Q: The target is a bacterial MbtH domain-containing protein: MSWGDETTVFDVVINHEEQYSIWPSYKPIPEGWRAVGRQGPKAECLAYIDEVWTDMRPLSLRRAMEAREAGGDAPAAQ

The starting nanobody, numbered sequentially, is: QVQLVETGGGLVQAGGSLRLSCAASGNIFSIYATGWFRQAPGKQRELVAAIDSIGLTAYADSVKGRFTISRDNTKGSVYLQMNSLKPEDTAVYYCAAGSPLFRTDRYDYWGRGTQVTVSS

A: Every structure and binding outcome here is computed rather than measured.

Q: What does I54→F/F102→R do? Binder I54, in CDR2, rests on target W23, P30 and W33, and F102, in CDR3, on target L46 and I49.

A: It ranks worse than the start, which remains the current lead. No reliable pose emerges. A ring may crowd the site around 54, or arginine's charge may suit the nonpolar helix face poorly.

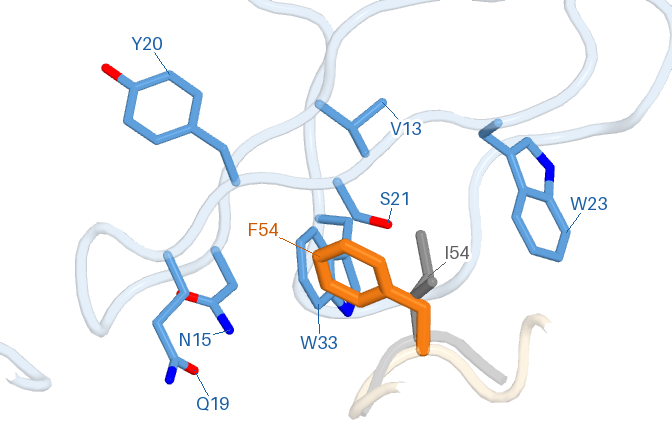
I54→F overlaid on the starting pose near target W23 and W33, with the old side chain gray, the new one orange and target residues blue. Each close-up shows one of several predicted models, with close polar atoms joined by dashes; the text follows the consensus of the predictions, so the two can differ.

Q: And S53→V/L56→F/Y59→F/R103→Y? In CDR2, S53 grazes target N15, Q19 and W33, L56 lies against target I22, and Y59 brushes target M1 and S2. CDR3's R103 forms a salt bridge with target D50.

A: This is a poorer predicted binder, with an uncertain placement. Tyrosine cannot keep the salt bridge, but the CDR2 mutations could matter as much.

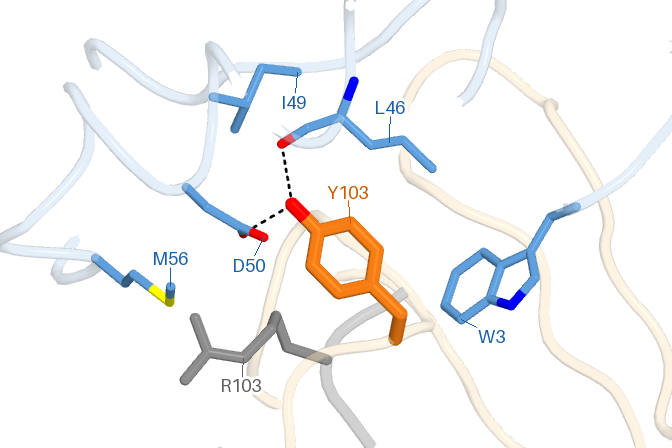
R103→Y near target I49, D50 and M56.

Q: What about T57→Y/F102→W? T57, in CDR2, has no consistent target contact, while F102 sits on target L46 and I49.

A: The modelled interface improves, and this becomes the current lead. W102 keeps those contacts and reaches target S21, while Y57 lightly touches target S2 and W3. The larger indole plausibly covers more nonpolar surface, though neither mutation is tested alone.

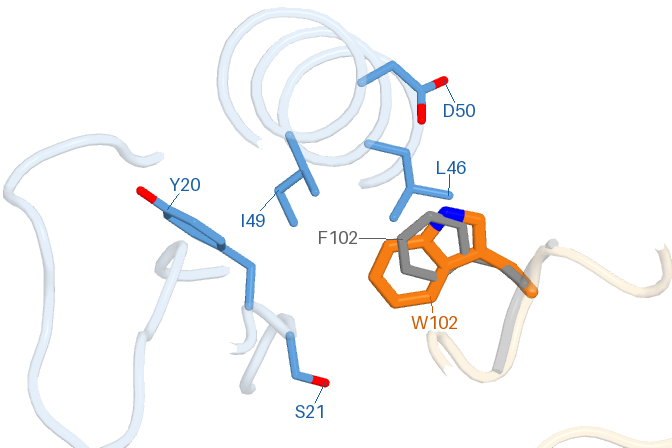
F102→W beside target S21, L46 and I49.

Q: How does I54→F/P100→S fare? I54 nestles against target W23, P30 and W33, and CDR3's P100 against target W53 and M56.

A: It scores far below the current lead and cannot be placed reliably. Besides possible crowding at 54, serine gives up proline's nonpolar ring and may loosen the loop.

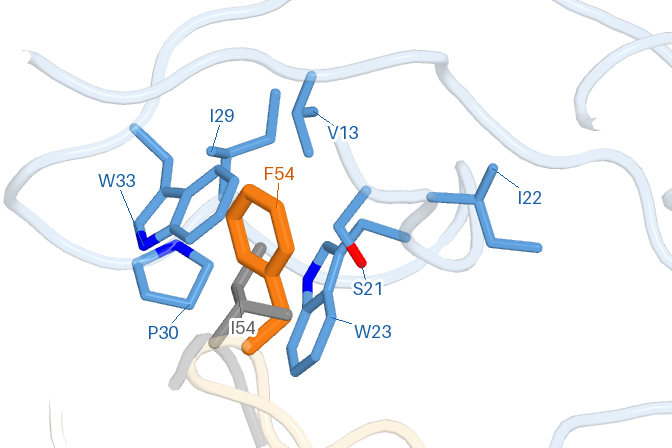
I54→F overlaid on the lead's pose among target W23, P30 and W33.

Q: And I31→T/S53→W? I31, in CDR1, touches target P58 and hydrogen-bonds through its backbone to target Q19. S53 skims target N15 and W33.

A: The pair is predicted to be strongly deleterious, leaving no dependable pose. Tryptophan may be too big for serine's space, and threonine offers target P58 less nonpolar surface.

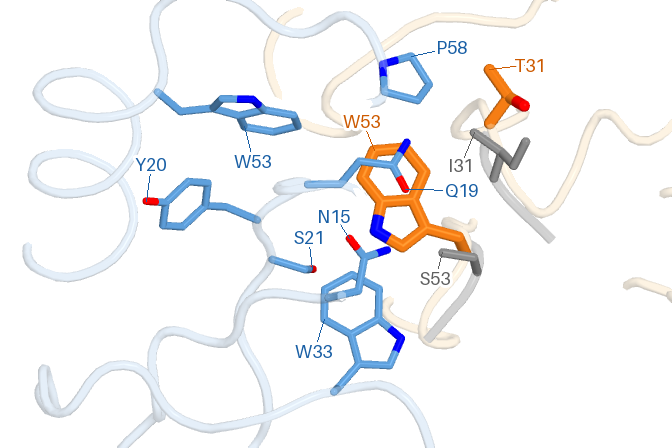
S53→W and I31→T near target N15, Q19, W33 and P58.

Q: What happens with L56→G/W102→T? L56 now contacts target W3 and I22, and W102 covers target S21, L46 and I49.

A: The modelled interface deteriorates sharply, and the binding mode is unclear. Both mutations strip away hydrophobic bulk, probably leaving too little to bury against the target.

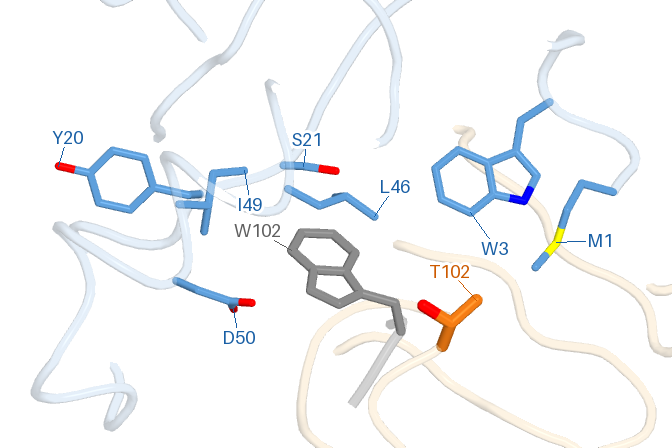
W102→T overlaid on the lead's pose by target S21, L46 and I49.

Q: What of Y32→F/S53→D? CDR1's Y32 leans on target P58, and S53 lies at the edge of target N15 and W33.

A: This mutant ranks far worse, with no trustworthy pose. Aspartate might be costly to bury beside a tryptophan. Phenylalanine keeps the ring, though the lost hydroxyl could also matter.

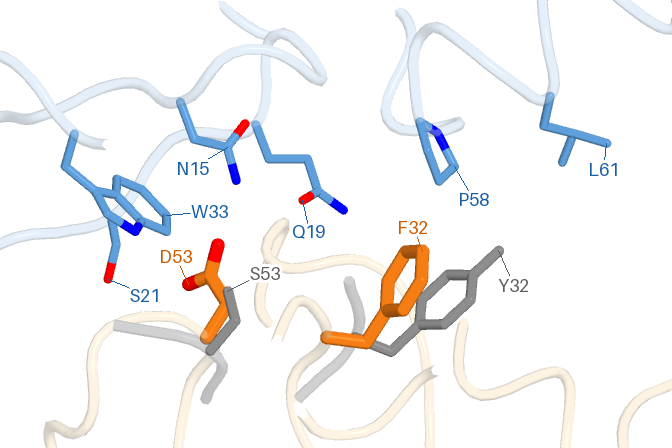
Y32→F and S53→D overlaid on the lead's pose near target N15, W33 and P58.

Q: And I31→E/Y32→D/A58→I/P100→T? I31 and Y32 share target P58, with I31's backbone bonded to target Q19. A58, in CDR2, meets target M1 and W3, and P100 meets target W53 and M56.

A: It is a much poorer predicted binder and finds no clear placement. Neighboring negative charges seem ill suited to covering a proline, but the cause cannot be narrowed to them.

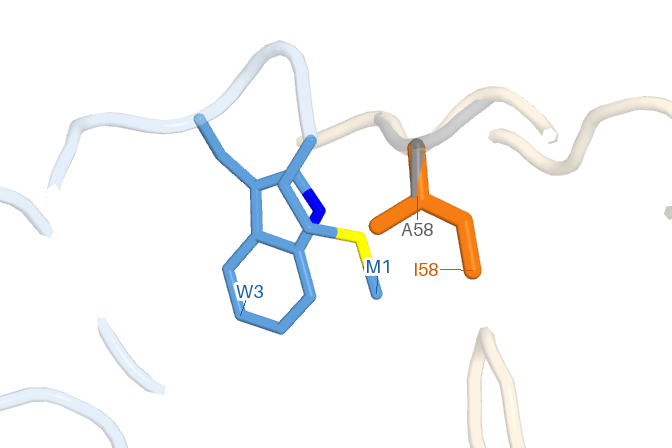
A58→I overlaid on the lead's pose beside target M1 and W3.

Q: What does D52→Y/G55→S/Y57→N/Y59→S do to CDR2? D52 hydrogen-bonds to target S21. The others make glancing contacts: G55 with target W23, Y57 with target S2 and W3, and Y59 with target M1 and S2.

A: The modelled interface deteriorates badly, with no settled pose. Tyrosine is unlikely to reproduce aspartate's short-reach hydrogen bond, and replacing glycine may strain the turn.

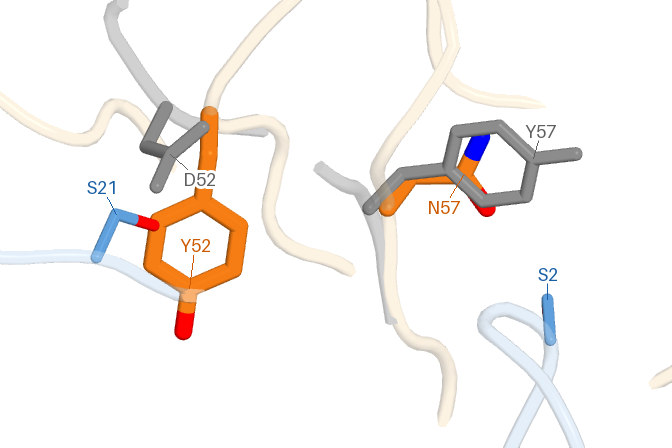
D52→Y and Y57→N overlaid on the lead's pose near target S2 and S21.

Q: How about I31→S/W102→F? I31 contacts target Q19 and P58, and W102 target S21, L46 and I49.

A: This scores far below the current lead, without a reliable pose. Phenylalanine at 102 was compatible with a pose in the start, so suspicion leans toward losing the hydrophobic side chain at 31, though both may contribute.

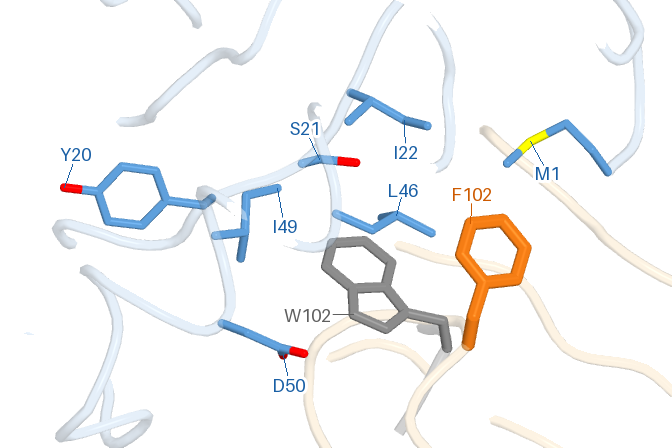
W102→F near target S21, L46 and I49.

Q: And I54→F/L56→I? I54 sits among target W23, P30 and W33, and L56 against target W3 and I22.

A: They are predicted to be highly deleterious, and the placement is uncertain. I54→F has now appeared in several poorer mutants, suggesting a ring fits badly there. The effect of L56→I cannot be separated.

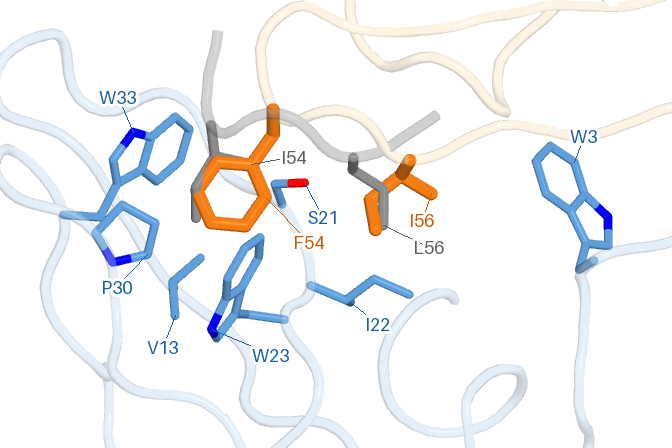
I54→F and L56→I near target W3, I22, W23 and W33.

Q: What about I31→L/S53→A/L56→I/A58→S? I31 contacts target Q19 and P58, S53 grazes target N15 and W33, L56 touches target W3 and I22, and A58 touches target M1 and W3.

A: This is a better predicted binder and takes over as the current lead. L31 loses the backbone bond but lies on target E17 and P58. A53 settles against target W33, I56 shifts onto target M1, W3 and W23, and S58 hydrogen-bonds to target W3.

Elsewhere, Y57 gains a backbone bond with target M1, S99 reaches target W53, and I54 picks up target S21 as W102 leaves it. These modest substitutions may seat CDR2 more snugly, though the credit is shared. L56→I is evidently acceptable here, which points further to F54 in the previous mutant.

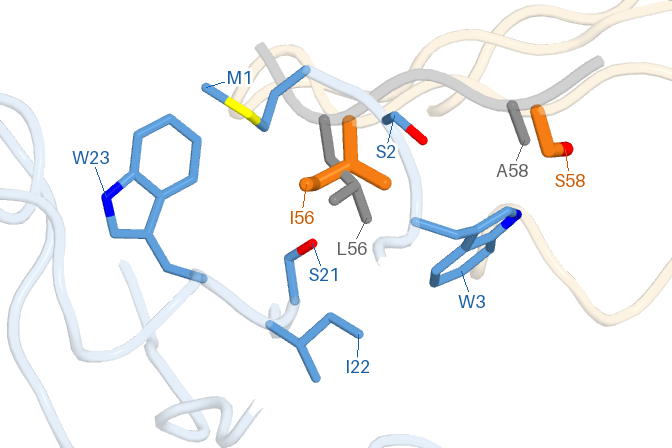
L56→I and A58→S near target M1, W3, I22 and W23.

Q: How does I54→G/S99→H fare? I54 contacts target S21, W23, P30 and W33. S99, in CDR3, hydrogen-bonds to target Q19 and touches target W53.

A: It ranks far worse, and no convincing pose forms. Glycine would leave the hydrophobic site empty, and histidine may not fit where serine bonds.

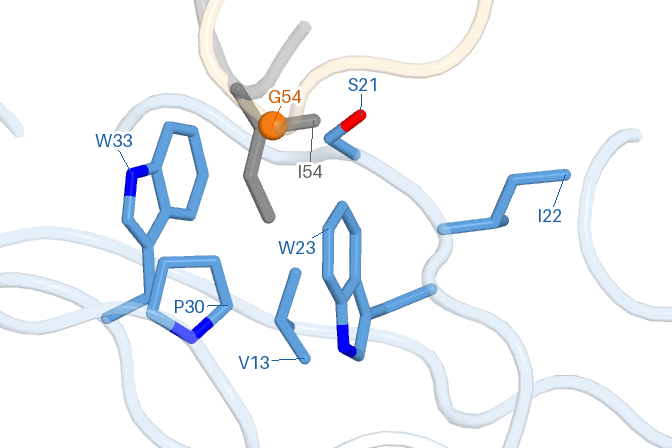
I54→G among target S21, W23, P30 and W33.

Q: And S58→W/Y59→V? S58 touches and hydrogen-bonds to target W3, while Y59 no longer has a steady target contact.

A: The pair is predicted to be beneficial and gives the new current lead. W58 gives up the hydrogen bond but rests against target W3, and V59 stays off the target. Y57 adds a backbone bond with target W3, and R106 contacts target M56. Aromatic packing may steady the target's N-terminus along CDR2, though V59 could help indirectly.

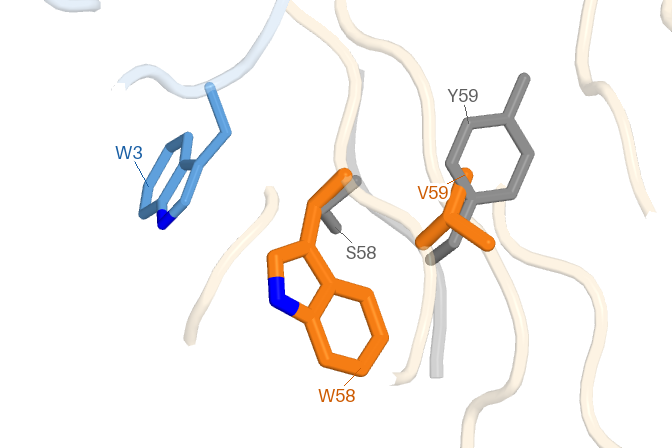
S58→W and Y59→V near target W3.

Q: What happens with D52→Y/Y57→N? D52 bonds to target S21. Y57 lies on target M1 and S2 and pairs backbone to backbone with target M1 and W3.

A: The modelled interface deteriorates greatly, with no dependable pose, as when these mutations appeared together before. Asparagine could keep the backbone bonds in principle, so lost ring packing or disruption at 52 seems likelier.

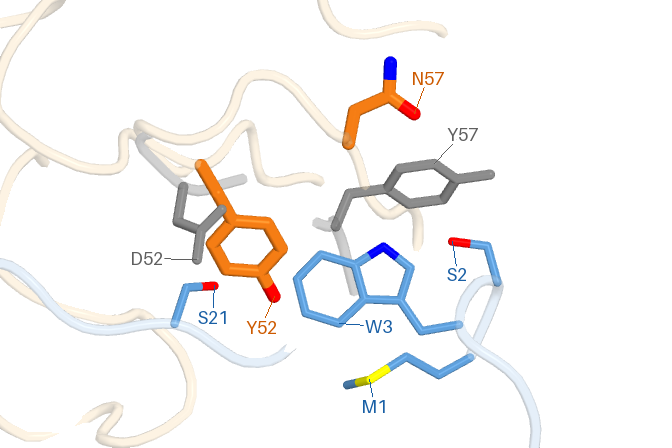
Y57→N and D52→Y near target M1, S2, W3 and S21.

Q: What of I54→F/I56→L? I54 touches target S21, W23, P30 and W33, and I56 touches target M1, W3 and W23.

A: This is a far poorer predicted binder that cannot be placed with confidence. Earlier leads carried leucine at 56, so phenylalanine is again the main suspect.

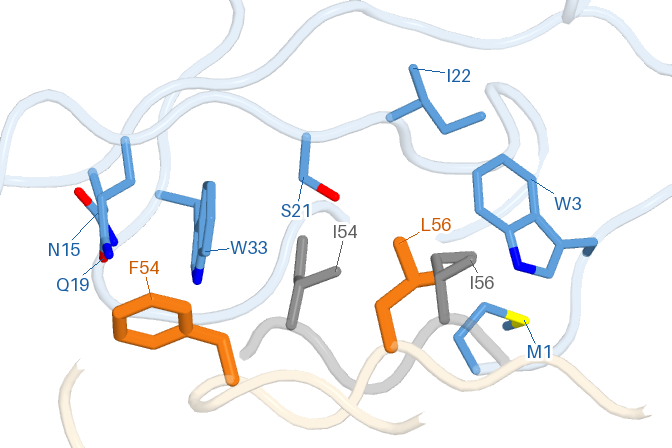
I54→F and I56→L near target M1, W3, S21 and W33.

Q: And I54→L/R106→L? I54 occupies the same site by target W23, P30 and W33, and CDR3's R106 lies against target M56.

A: It scores far below the current lead, although both leucines keep their predecessors' contacts. A53 loses target W33 and S99 its bond to target Q19, while L31's backbone gains a bond to that glutamine. Isoleucine's branching or arginine's charge may matter, but these small shifts do not explain so large a drop.

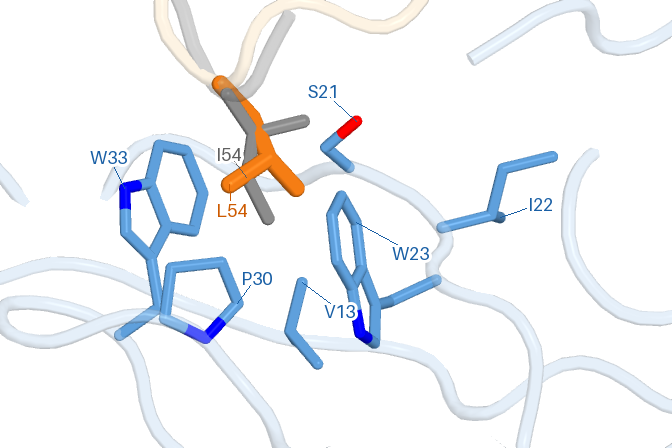
I54→L among target S21, W23, P30 and W33.

Q: How about I54→F/Y57→I/S99→P/W102→R? I54 fills its site by target W23 and W33, Y57 runs along target M1 to W3, and S99 contacts target Q19 and W53. W102 now touches target W3, L46 and I49 and hydrogen-bonds to target D50.

A: The mutant ranks far worse, with no reliable pose. It repeats F54, removes serine's hydroxyl and replaces aromatic rings at 57 and 102, any of which might be responsible.

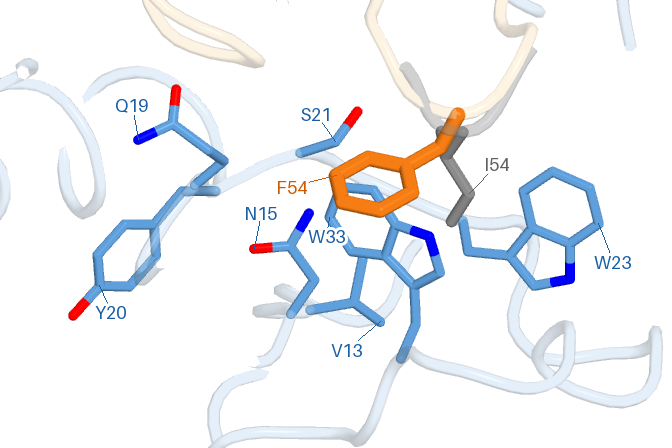
I54→F overlaid on the lead's pose near target S21, W23 and W33.

Q: Which design is best overall?

A: The lead reached with S58→W/Y59→V, which ranks far better than the start and has a moderately confident predicted interface. It carries I31→L/S53→A/L56→I/T57→Y/S58→W/Y59→V/F102→W, with position 58 having begun as alanine: QVQLVETGGGLVQAGGSLRLSCAASGNIFSLYATGWFRQAPGKQRELVAAIDAIGIYWVADSVKGRFTISRDNTKGSVYLQMNSLKPEDTAVYYCAAGSPLWRTDRYDYWGRGTQVTVSS

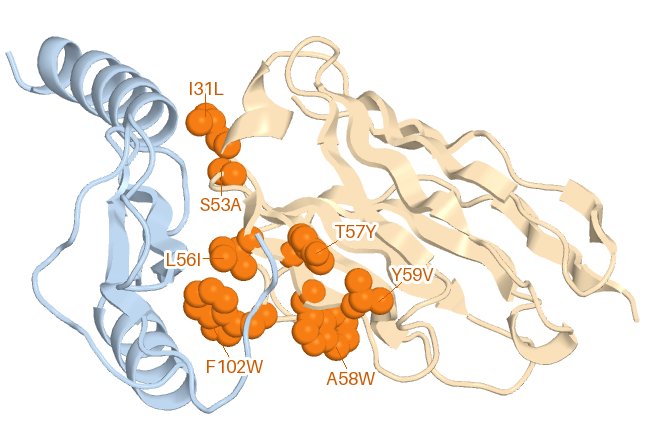
The final complex, target pale blue and binder pale orange, with side chains that differ from the start as orange spheres.

Q: What does this target want from a binder?

A: The predictions favor closely fitted hydrophobic side chains supported by polar contacts. In CDR2, that means isoleucine at 54 against target W23, P30 and W33, a small residue at 53, and D52 bonding to target S21. G55, I56, Y57 and W58 hold the target's N-terminus through backbone bonds and aliphatic and aromatic packing.

In CDR3, they favor tryptophan at 102 on target L46 and I49, R103 paired with target D50, and a small S99 bonding to target Q19. Nonpolar P100 covers target W53 and M56, L101 meets target W3, and R106 lies on target M56. In CDR1, L31 and Y32 supply aliphatic and aromatic cover for target P58.

The predictions argue against replacing I54, even with leucine, against polar residues at 31, bulk or charge at 53, tyrosine at 52, and losing the ring at 102. Because every mutant combines mutations, these preferences remain inferences.